# Mutations in an antibody Fv directed at dynein light chain

The antibody Fv covered a largely helical surface of its target, dynein light chain from Pentapetalae, together with neighbouring loop and strand residues. All structures and binding effects described here were model predictions, and experiments might show otherwise.

Target sequence: MLEGKALIEDTDMPVKMQIQAMACASQALDVYDVLDCKSIAAHIKKEFDKKYGGGWQCVVGSNFGCFFTHTKGTFIYFTLETLNFLIFKGASSPPSSPR

Starting Fv: VH: EVQLVQSGAEVKKPGESLKISCKGSGYRSSIYYIGWVRQMPGKGLEWMGDIFPGDGDTTYSEKFKVQVTISADKSISTAYLQWSSLKASDTAMYYCARSPPFGSLLPPSPFDYWGQGTLVTVSS VL: DIVMTQTPLSLSVTPGQPASISCRSSQSLVNSYGLDPLHWYLQKPGQSPQLLIYKFLGPQSGVPDRFSGSGSGTDFTLKISRVEAEDVGVYYCSQGLQYPPTFGQGTKVEIK

Predicted starting complex, target first:
Amino acid sequence: MLEGKALIEDTDMPVKMQIQAMACASQALDVYDVLDCKSIAAHIKKEFDKKYGGGWQCVVGSNFGCFFTHTKGTFIYFTLETLNFLIFKGASSPPSSPR
Amino acid sequence: EVQLVQSGAEVKKPGESLKISCKGSGYRSSIYYIGWVRQMPGKGLEWMGDIFPGDGDTTYSEKFKVQVTISADKSISTAYLQWSSLKASDTAMYYCARSPPFGSLLPPSPFDYWGQGTLVTVSS
Amino acid sequence: DIVMTQTPLSLSVTPGQPASISCRSSQSLVNSYGLDPLHWYLQKPGQSPQLLIYKFLGPQSGVPDRFSGSGSGTDFTLKISRVEAEDVGVYYCSQGLQYPPTFGQGTKVEIK
Repeated sequence: MLEGKALIEDTDMPVKMQIQAMACASQALDVYDVLDCKSIAAHIKKEFDKKYGGGWQCVVGSNFGCFFTHTKGTFIYFTLETLNFLIFKGASSPPSSPR
Repeated sequence: EVQLVQSGAEVKKPGESLKISCKGSGYRSSIYYIGWVRQMPGKGLEWMGDIFPGDGDTTYSEKFKVQVTISADKSISTAYLQWSSLKASDTAMYYCARSPPFGSLLPPSPFDYWGQGTLVTVSS
Repeated sequence: DIVMTQTPLSLSVTPGQPASISCRSSQSLVNSYGLDPLHWYLQKPGQSPQLLIYKFLGPQSGVPDRFSGSGSGTDFTLKISRVEAEDVGVYYCSQGLQYPPTFGQGTKVEIK
């Protein structure tokens, strides 16, 4: 029996941050259609930027490949229902006041 | 906008059957657990069991597992609590509540939204 | 089953004064990940329970800043910095560590 039904595939996030990632994803699915992956990803990125500072990236979809470099302790890959969620912070943060 | 709407109050006699409902709206019901909580008159809260409507996975409290059946119909976002033979001691308020899907890190918890409750009165 | 014990069971408070409710578990709530899932609910008169505080995500949306939770392991506290009339009701702590989730017996808060 799988408890919680979200499945973490791989991560180096602190556990509280992992909970936040799954909470943001579930909240996005409350608002957006499961086919609207861009809006789902944007929602999660914006919430992480607010809570943890700028520079977060999010990919959402049913089938994708990716290769990336991330800051230590900022990566999670998990599934929720039919979607895969990838959240990470790039190896260097963007400036706090971009022009 | 998240809502759990329960079926109306019931007055029953001992030995009768009963099925009460909990319909979710304003959220994606297939990714949340629905739990059932009993509150006896003047008493606290007791967890009875839960269900994941997405696949029908059901867990019962040991106290309640032979007394009730929990089921769901995901096509209408509705969970059910059912007795085959009511007893006077089943007189209580029954709540449904949803739980977020936090995977293997934690059991389904906390109950972030609750239904309005269904009062069940069982008397001769 | 994990027994949750609340004290006091009843509390009468002058409006504007602080209130504090204690919750103790019969065993440590810390899991293998270092989490101790303790949550607080309020049941206002004639209403269903509502989530006040999820330990790891903070207060539920719409919960006033005057509510705060603290503690770890086996001992937890809910504080209301300035009690208002709308805060009357029964407060429950609950553990989410393991099945079955269990609740404290409740603390009734009244205005005097």

Numbering runs sequentially along each chain, and "heavy-chain" and "light-chain" always denote the antibody. Each variant was made from, and compared with, the best design so far, termed the reference.

## Heavy-chain p.Ser29Lys + p.Pro100Met

The predicted outcome of p.Ser29Lys + p.Pro100Met for target engagement was essentially no change. Neither position, in CDR-H1 and CDR-H3 respectively, touched the target consistently before or after mutation. The starting design remained the reference.

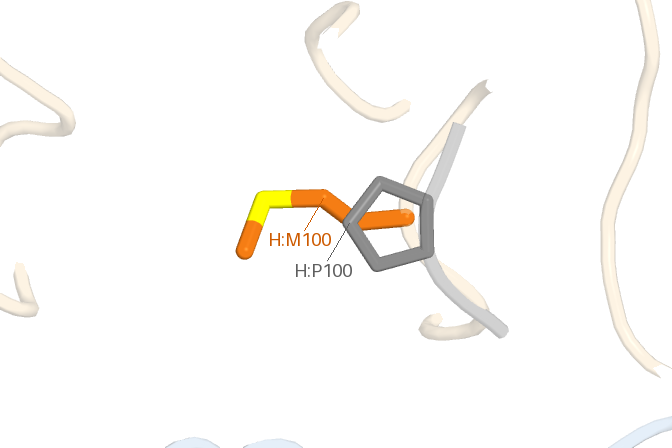
Heavy-chain p.Pro100Met, with the old side chain gray and the new one orange; target residues, blue in close-ups, were too distant to draw. Here and below, any dashes link polar atoms that lie close in one sampled model; a bond that most other predictions lack is treated as absent in the text.

## Heavy-chain p.Pro101Asp

Introducing p.Pro101Asp into CDR-H3 greatly raised predicted affinity, and this variant became the reference. Proline had rested against target Ser26 and Leu80, whereas aspartate met target Lys5 and Ala6 and hydrogen-bonded to the Ala6 backbone. A small polar side chain probably suited this loop because it could engage exposed backbone, as proline's ring could not.

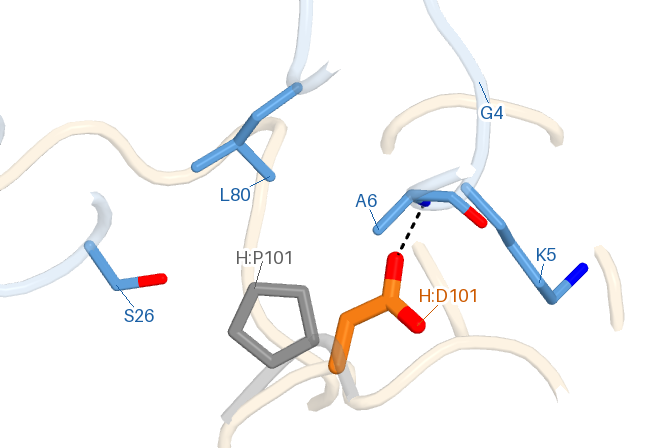
Heavy-chain p.Pro101Asp with target Gly4, Lys5, Ala6, Ser26 and Leu80.

## Heavy-chain p.Phe102Tyr + p.Leu105Val

With p.Phe102Tyr + p.Leu105Val, binding was expected to be compromised, and the pair was dropped. In CDR-H3, Phe102 had covered target Ile19, Met22 and Ala23, while Leu105 reached target Ile8, Val15 and Ile19. Each replacement kept only Ile19. The added hydroxyl, the shorter valine or both may have fitted this hydrophobic patch poorly.

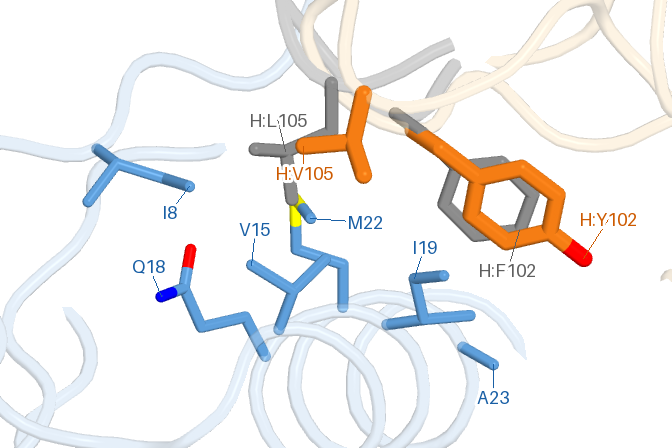
Heavy-chain p.Phe102Tyr + p.Leu105Val with target Ile8, Val15, Ile19, Met22 and Ala23.

## Heavy-chain p.Ile31Asn

After p.Ile31Asn, the modelled complex stayed about as stable as before, and the reference was retained. The CDR-H1 isoleucine had contacted target Ser26, Leu29, Leu80 and Glu81. Asparagine kept only Glu81 but hydrogen-bonded to it, perhaps offsetting the lost packing.

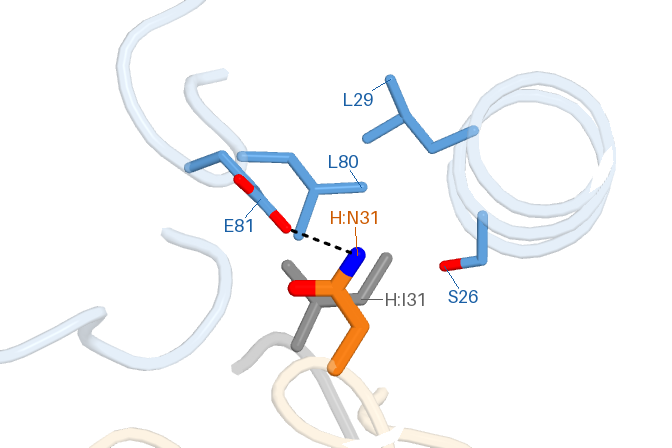
Heavy-chain p.Ile31Asn with target Ser26, Leu29, Leu80 and Glu81.

## Light-chain p.Tyr54Ala

The computed effect of p.Tyr54Ala on engagement was negligible, and it was not adopted. This framework tyrosine had only grazed target Ile19, which may explain why alanine was tolerated despite making no lasting contact.

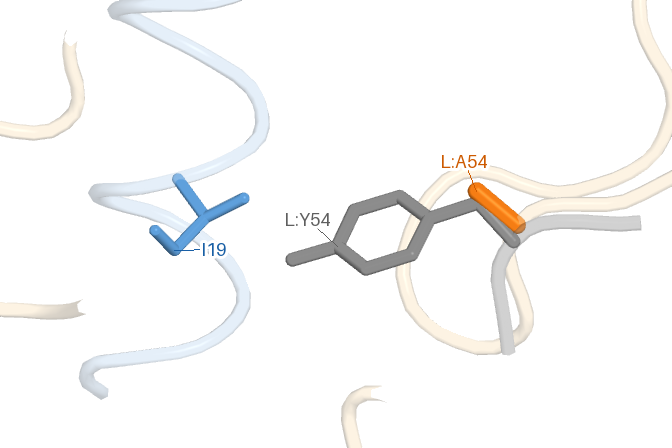
Light-chain p.Tyr54Ala with target Ile19.

## Heavy-chain p.Ile31Val + light-chain p.Phe56Gln

Introducing p.Ile31Val + p.Phe56Gln kept predicted affinity about level, leaving the reference in place. Heavy-chain Val31 only brushed target Leu29, Leu80 and Glu81, and in CDR-L2, glutamine loosened phenylalanine's contact with target Lys16. Close packing at these sites appeared dispensable.

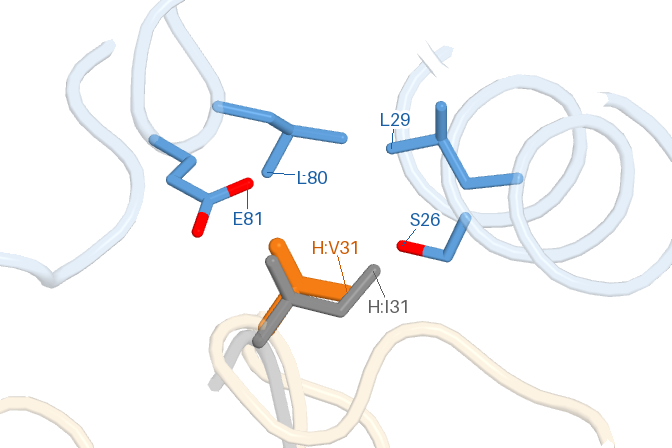
Heavy-chain p.Ile31Val with target Ser26, Leu29, Leu80 and Glu81.

## Heavy-chain p.Asp57Ser + p.Phe102Leu

With p.Asp57Ser + p.Phe102Leu, binding was predicted to be severely compromised, and the variant was discarded. Serine removed a CDR-H2 salt bridge to target Lys5. Leucine, smaller than phenylalanine, skimmed target Ile19 and Met22 and lost Ala23. Either the missing charge or the reduced hydrophobic cover could have been responsible.

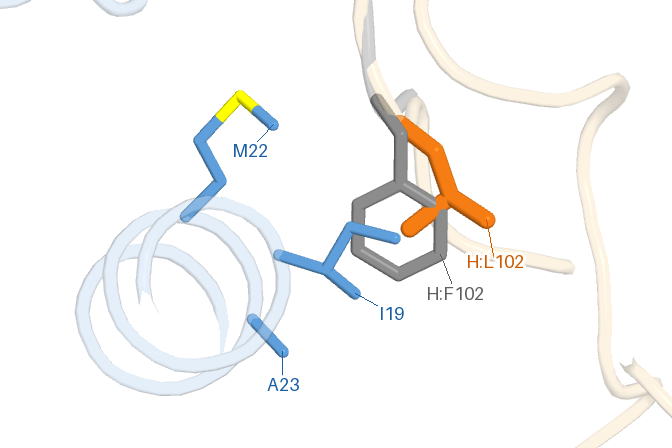
Heavy-chain p.Phe102Leu with target Ile19, Met22 and Ala23.

## Heavy-chain p.Asp101Ser

Following p.Asp101Ser, the complex held about as well as before in the prediction, and aspartate was kept. Serine preserved the contact with target Lys5 and the hydrogen bond to the Ala6 backbone, suggesting that the earlier gain had not depended on negative charge.

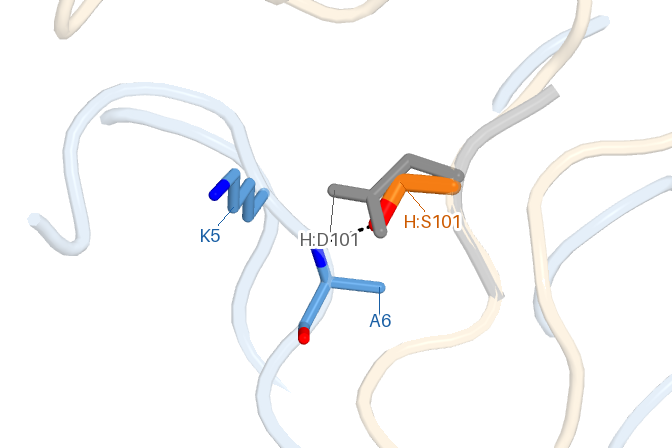
Heavy-chain p.Asp101Ser with target Lys5 and Ala6.

## Heavy-chain p.Ser29Lys + light-chain p.Phe56Tyr

The outcome of p.Ser29Lys + p.Phe56Tyr for predicted engagement was an improvement, and both entered the reference. Light-chain Tyr56 still lay against target Lys16, and its backbone gained a hydrogen bond to target Gln20. Heavy-chain position 29 again made no stable contact. The contacts thus pointed toward the tyrosine, but neither mutation was tested alone.

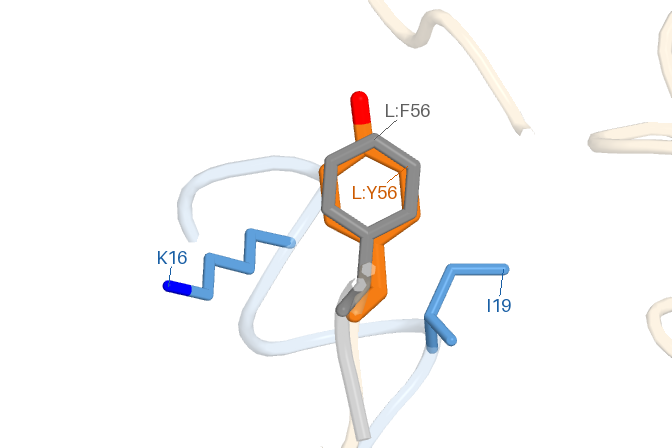
Light-chain p.Phe56Tyr with target Lys16 and Ile19.

## Heavy-chain p.Tyr27Ala + p.Tyr33Thr

Introducing p.Tyr27Ala + p.Tyr33Thr into CDR-H1 sharply lowered predicted affinity, so both tyrosines stayed. Position 27 grazed target Asp30 either way, while threonine lost the contact of Tyr33 with target Lys5. Heavy-chain Arg28 changed partners, and heavy-chain Ser30 lost its hydrogen bond to target Glu81. Removing the two rings may have altered how the whole loop sat.

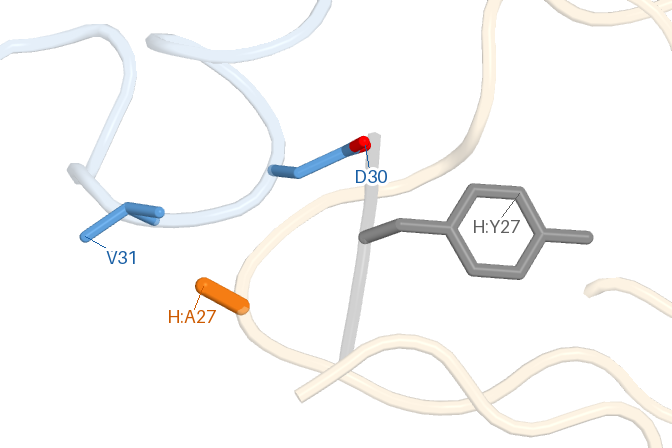
Heavy-chain p.Tyr27Ala with target Asp30 and Val31, the old binder superposed on the new pose.

## Heavy-chain p.Phe52Tyr

With p.Phe52Tyr, binding was expected to be largely untouched, and the reference stood. The CDR-H2 ring lost target Gly4 but remained against Lys5, so the added hydroxyl seemed tolerated without offering a benefit.

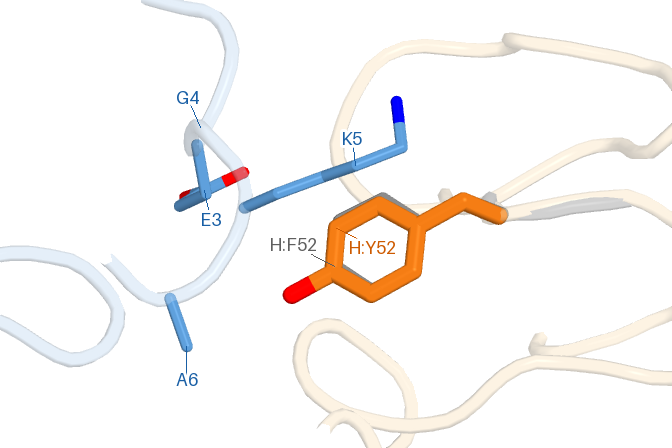
Heavy-chain p.Phe52Tyr with target Glu3, Gly4, Lys5 and Ala6.

## Light-chain p.Leu35Phe

Owing to p.Leu35Phe, the modelled complex weakened, and leucine was retained. This CDR-L1 position kept target Ile19 but exchanged Val15 for Lys16, while heavy-chain Tyr32 lost its packing against target Asp30. The bulkier ring may have displaced the Fv on the helix.

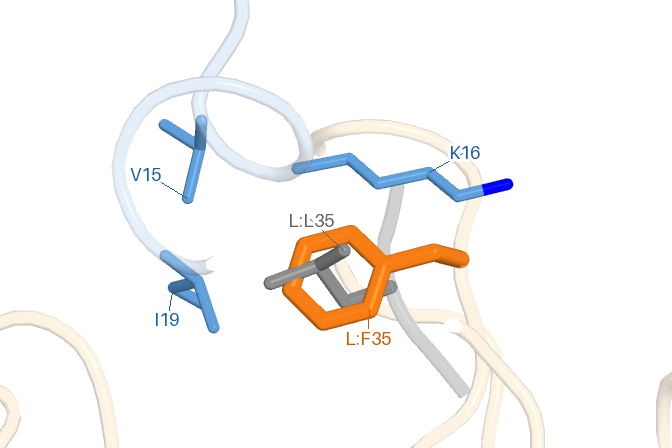
Light-chain p.Leu35Phe with target Val15, Lys16 and Ile19, the old binder superposed on the new pose.

## Heavy-chain p.Tyr32Trp + p.Pro100Met

The computed outcome of p.Tyr32Trp + p.Pro100Met was improved engagement, and the pair was carried forward. In CDR-H1, tryptophan gave up tyrosine's hydrogen bonds to target Asp30 and the Ser26 backbone, and leaned on Ser26 instead. Methionine reached target Ala23, Ser26 and Gln27, where proline had made no lasting contact. Since methionine had not engaged the target alongside heavy-chain Tyr32 and Pro101, its packing probably depended on its surroundings. The two contributions were not separated.

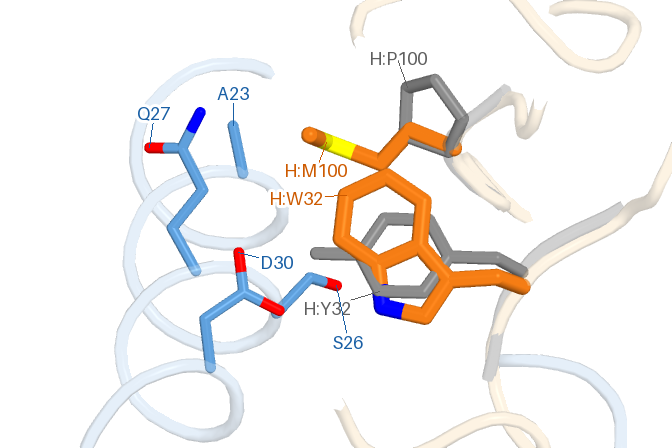
Heavy-chain p.Tyr32Trp + p.Pro100Met with target Ala23, Ser26, Gln27 and Asp30.

## Heavy-chain p.Gly103Phe

Introducing p.Gly103Phe greatly reduced expected affinity, and it was rejected. Glycine had lain just within reach of target Ala6 and Met22, whereas phenylalanine found no consistent partner. Heavy-chain Ile31, Met100 and Asp101 each lost some packing. CDR-H3 may have needed glycine's small size or backbone freedom here.

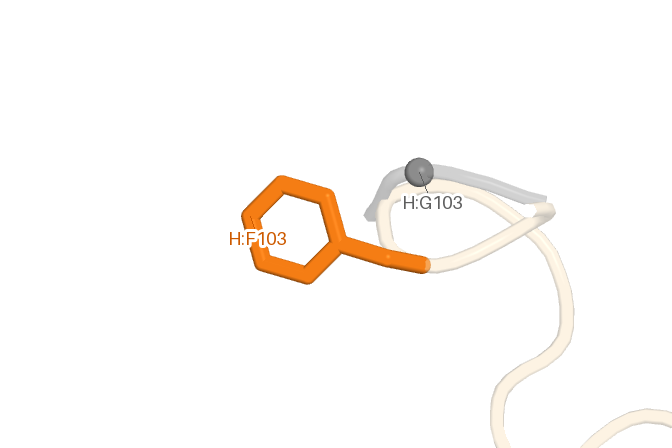
Heavy-chain p.Gly103Phe, the old binder superposed on the new pose, with no target residue near enough to draw.

## Heavy-chain p.Asp101Ile + p.Phe102Leu

With p.Asp101Ile + p.Phe102Leu, predicted binding was badly compromised, and neither was kept. Isoleucine still touched target Lys5 and Ala6 but lacked the hydrogen bond, and leucine again only skimmed target Ile19 and Met22. Both variants containing p.Phe102Leu suffered large losses, which cast suspicion on it without isolating it.

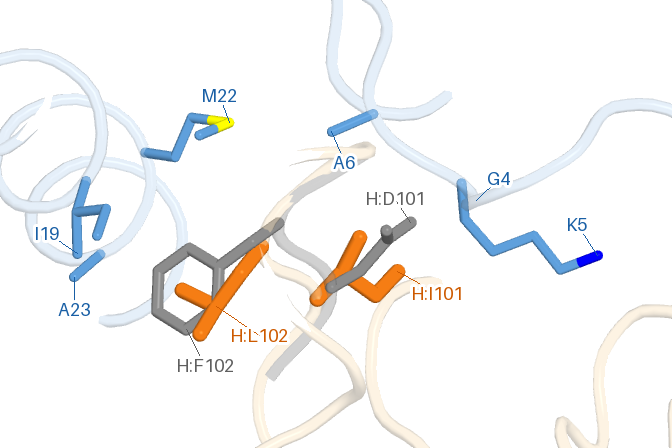
Heavy-chain p.Asp101Ile + p.Phe102Leu with target Lys5, Ala6, Ile19, Met22 and Ala23.

## Heavy-chain p.Met100Phe

After p.Met100Phe, the computed strength of the complex stayed much the same, and methionine remained. Phenylalanine kept target Ser26 but traded Ala23 and Gln27 for Ala6, Met22 and Leu80. Heavy-chain Asp101 lost its hydrogen bond to target Ala6, a cost that the new hydrophobic packing may have balanced.

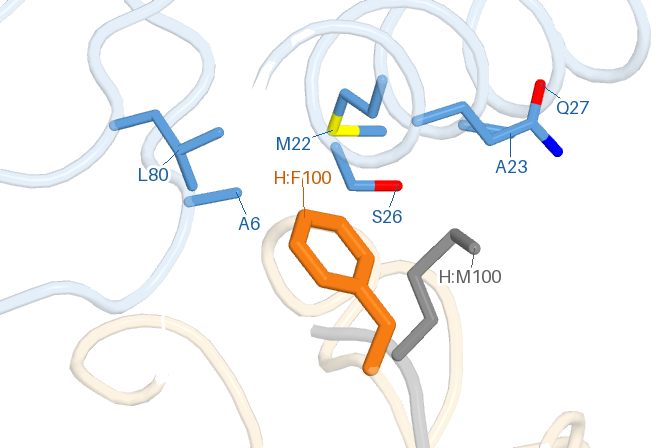
Heavy-chain p.Met100Phe with target Ala6, Met22, Ala23, Ser26, Gln27 and Leu80.

## Final design and target preferences

The best design combined heavy-chain p.Ser29Lys + p.Tyr32Trp + p.Pro100Met + p.Pro101Asp with light-chain p.Phe56Tyr. It was predicted to bind far better than the starting Fv, with a confidently modelled interface.

Final Fv: VH: EVQLVQSGAEVKKPGESLKISCKGSGYRKSIWYIGWVRQMPGKGLEWMGDIFPGDGDTTYSEKFKVQVTISADKSISTAYLQWSSLKASDTAMYYCARSMDFGSLLPPSPFDYWGQGTLVTVSS VL: DIVMTQTPLSLSVTPGQPASISCRSSQSLVNSYGLDPLHWYLQKPGQSPQLLIYKYLGPQSGVPDRFSGSGSGTDFTLKISRVEAEDVGVYYCSQGLQYPPTFGQGTKVEIK

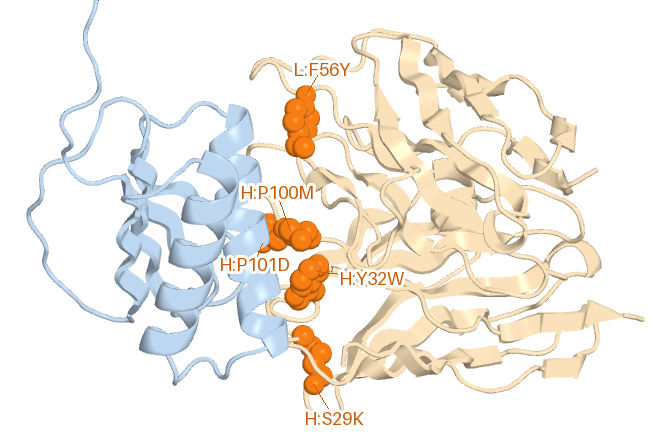
The final complex, with the target pale blue, the binder pale orange and side chains differing from the start as orange spheres.

The predictions most clearly favored a small hydrogen-bonding side chain, aspartate or serine, at heavy-chain position 101, facing the target Ala6 backbone. Along the target helix from Val15 to Gln27, they favored hydrophobic cover from heavy-chain Phe102 and Leu105, light-chain Leu35, and heavy-chain Trp32 paired with methionine or phenylalanine at position 100. Light-chain Tyr56, also adopted as part of a pair, met target Lys16 and Gln20. Salt bridges flanked this core, joining heavy-chain Asp55 and Asp57 to target Lys5, heavy-chain Arg28 to target Glu81, and heavy-chain Arg98 to target Asp30, although only Asp57 was varied.

Heavy-chain positions 31 and 52 and light-chain position 54 tolerated the substitutions tried. The predictions disfavored a bulky ring at heavy-chain position 103 or light-chain position 35, the joint removal of heavy-chain Tyr27 and Tyr33, and every pair of mutations that replaced heavy-chain Phe102.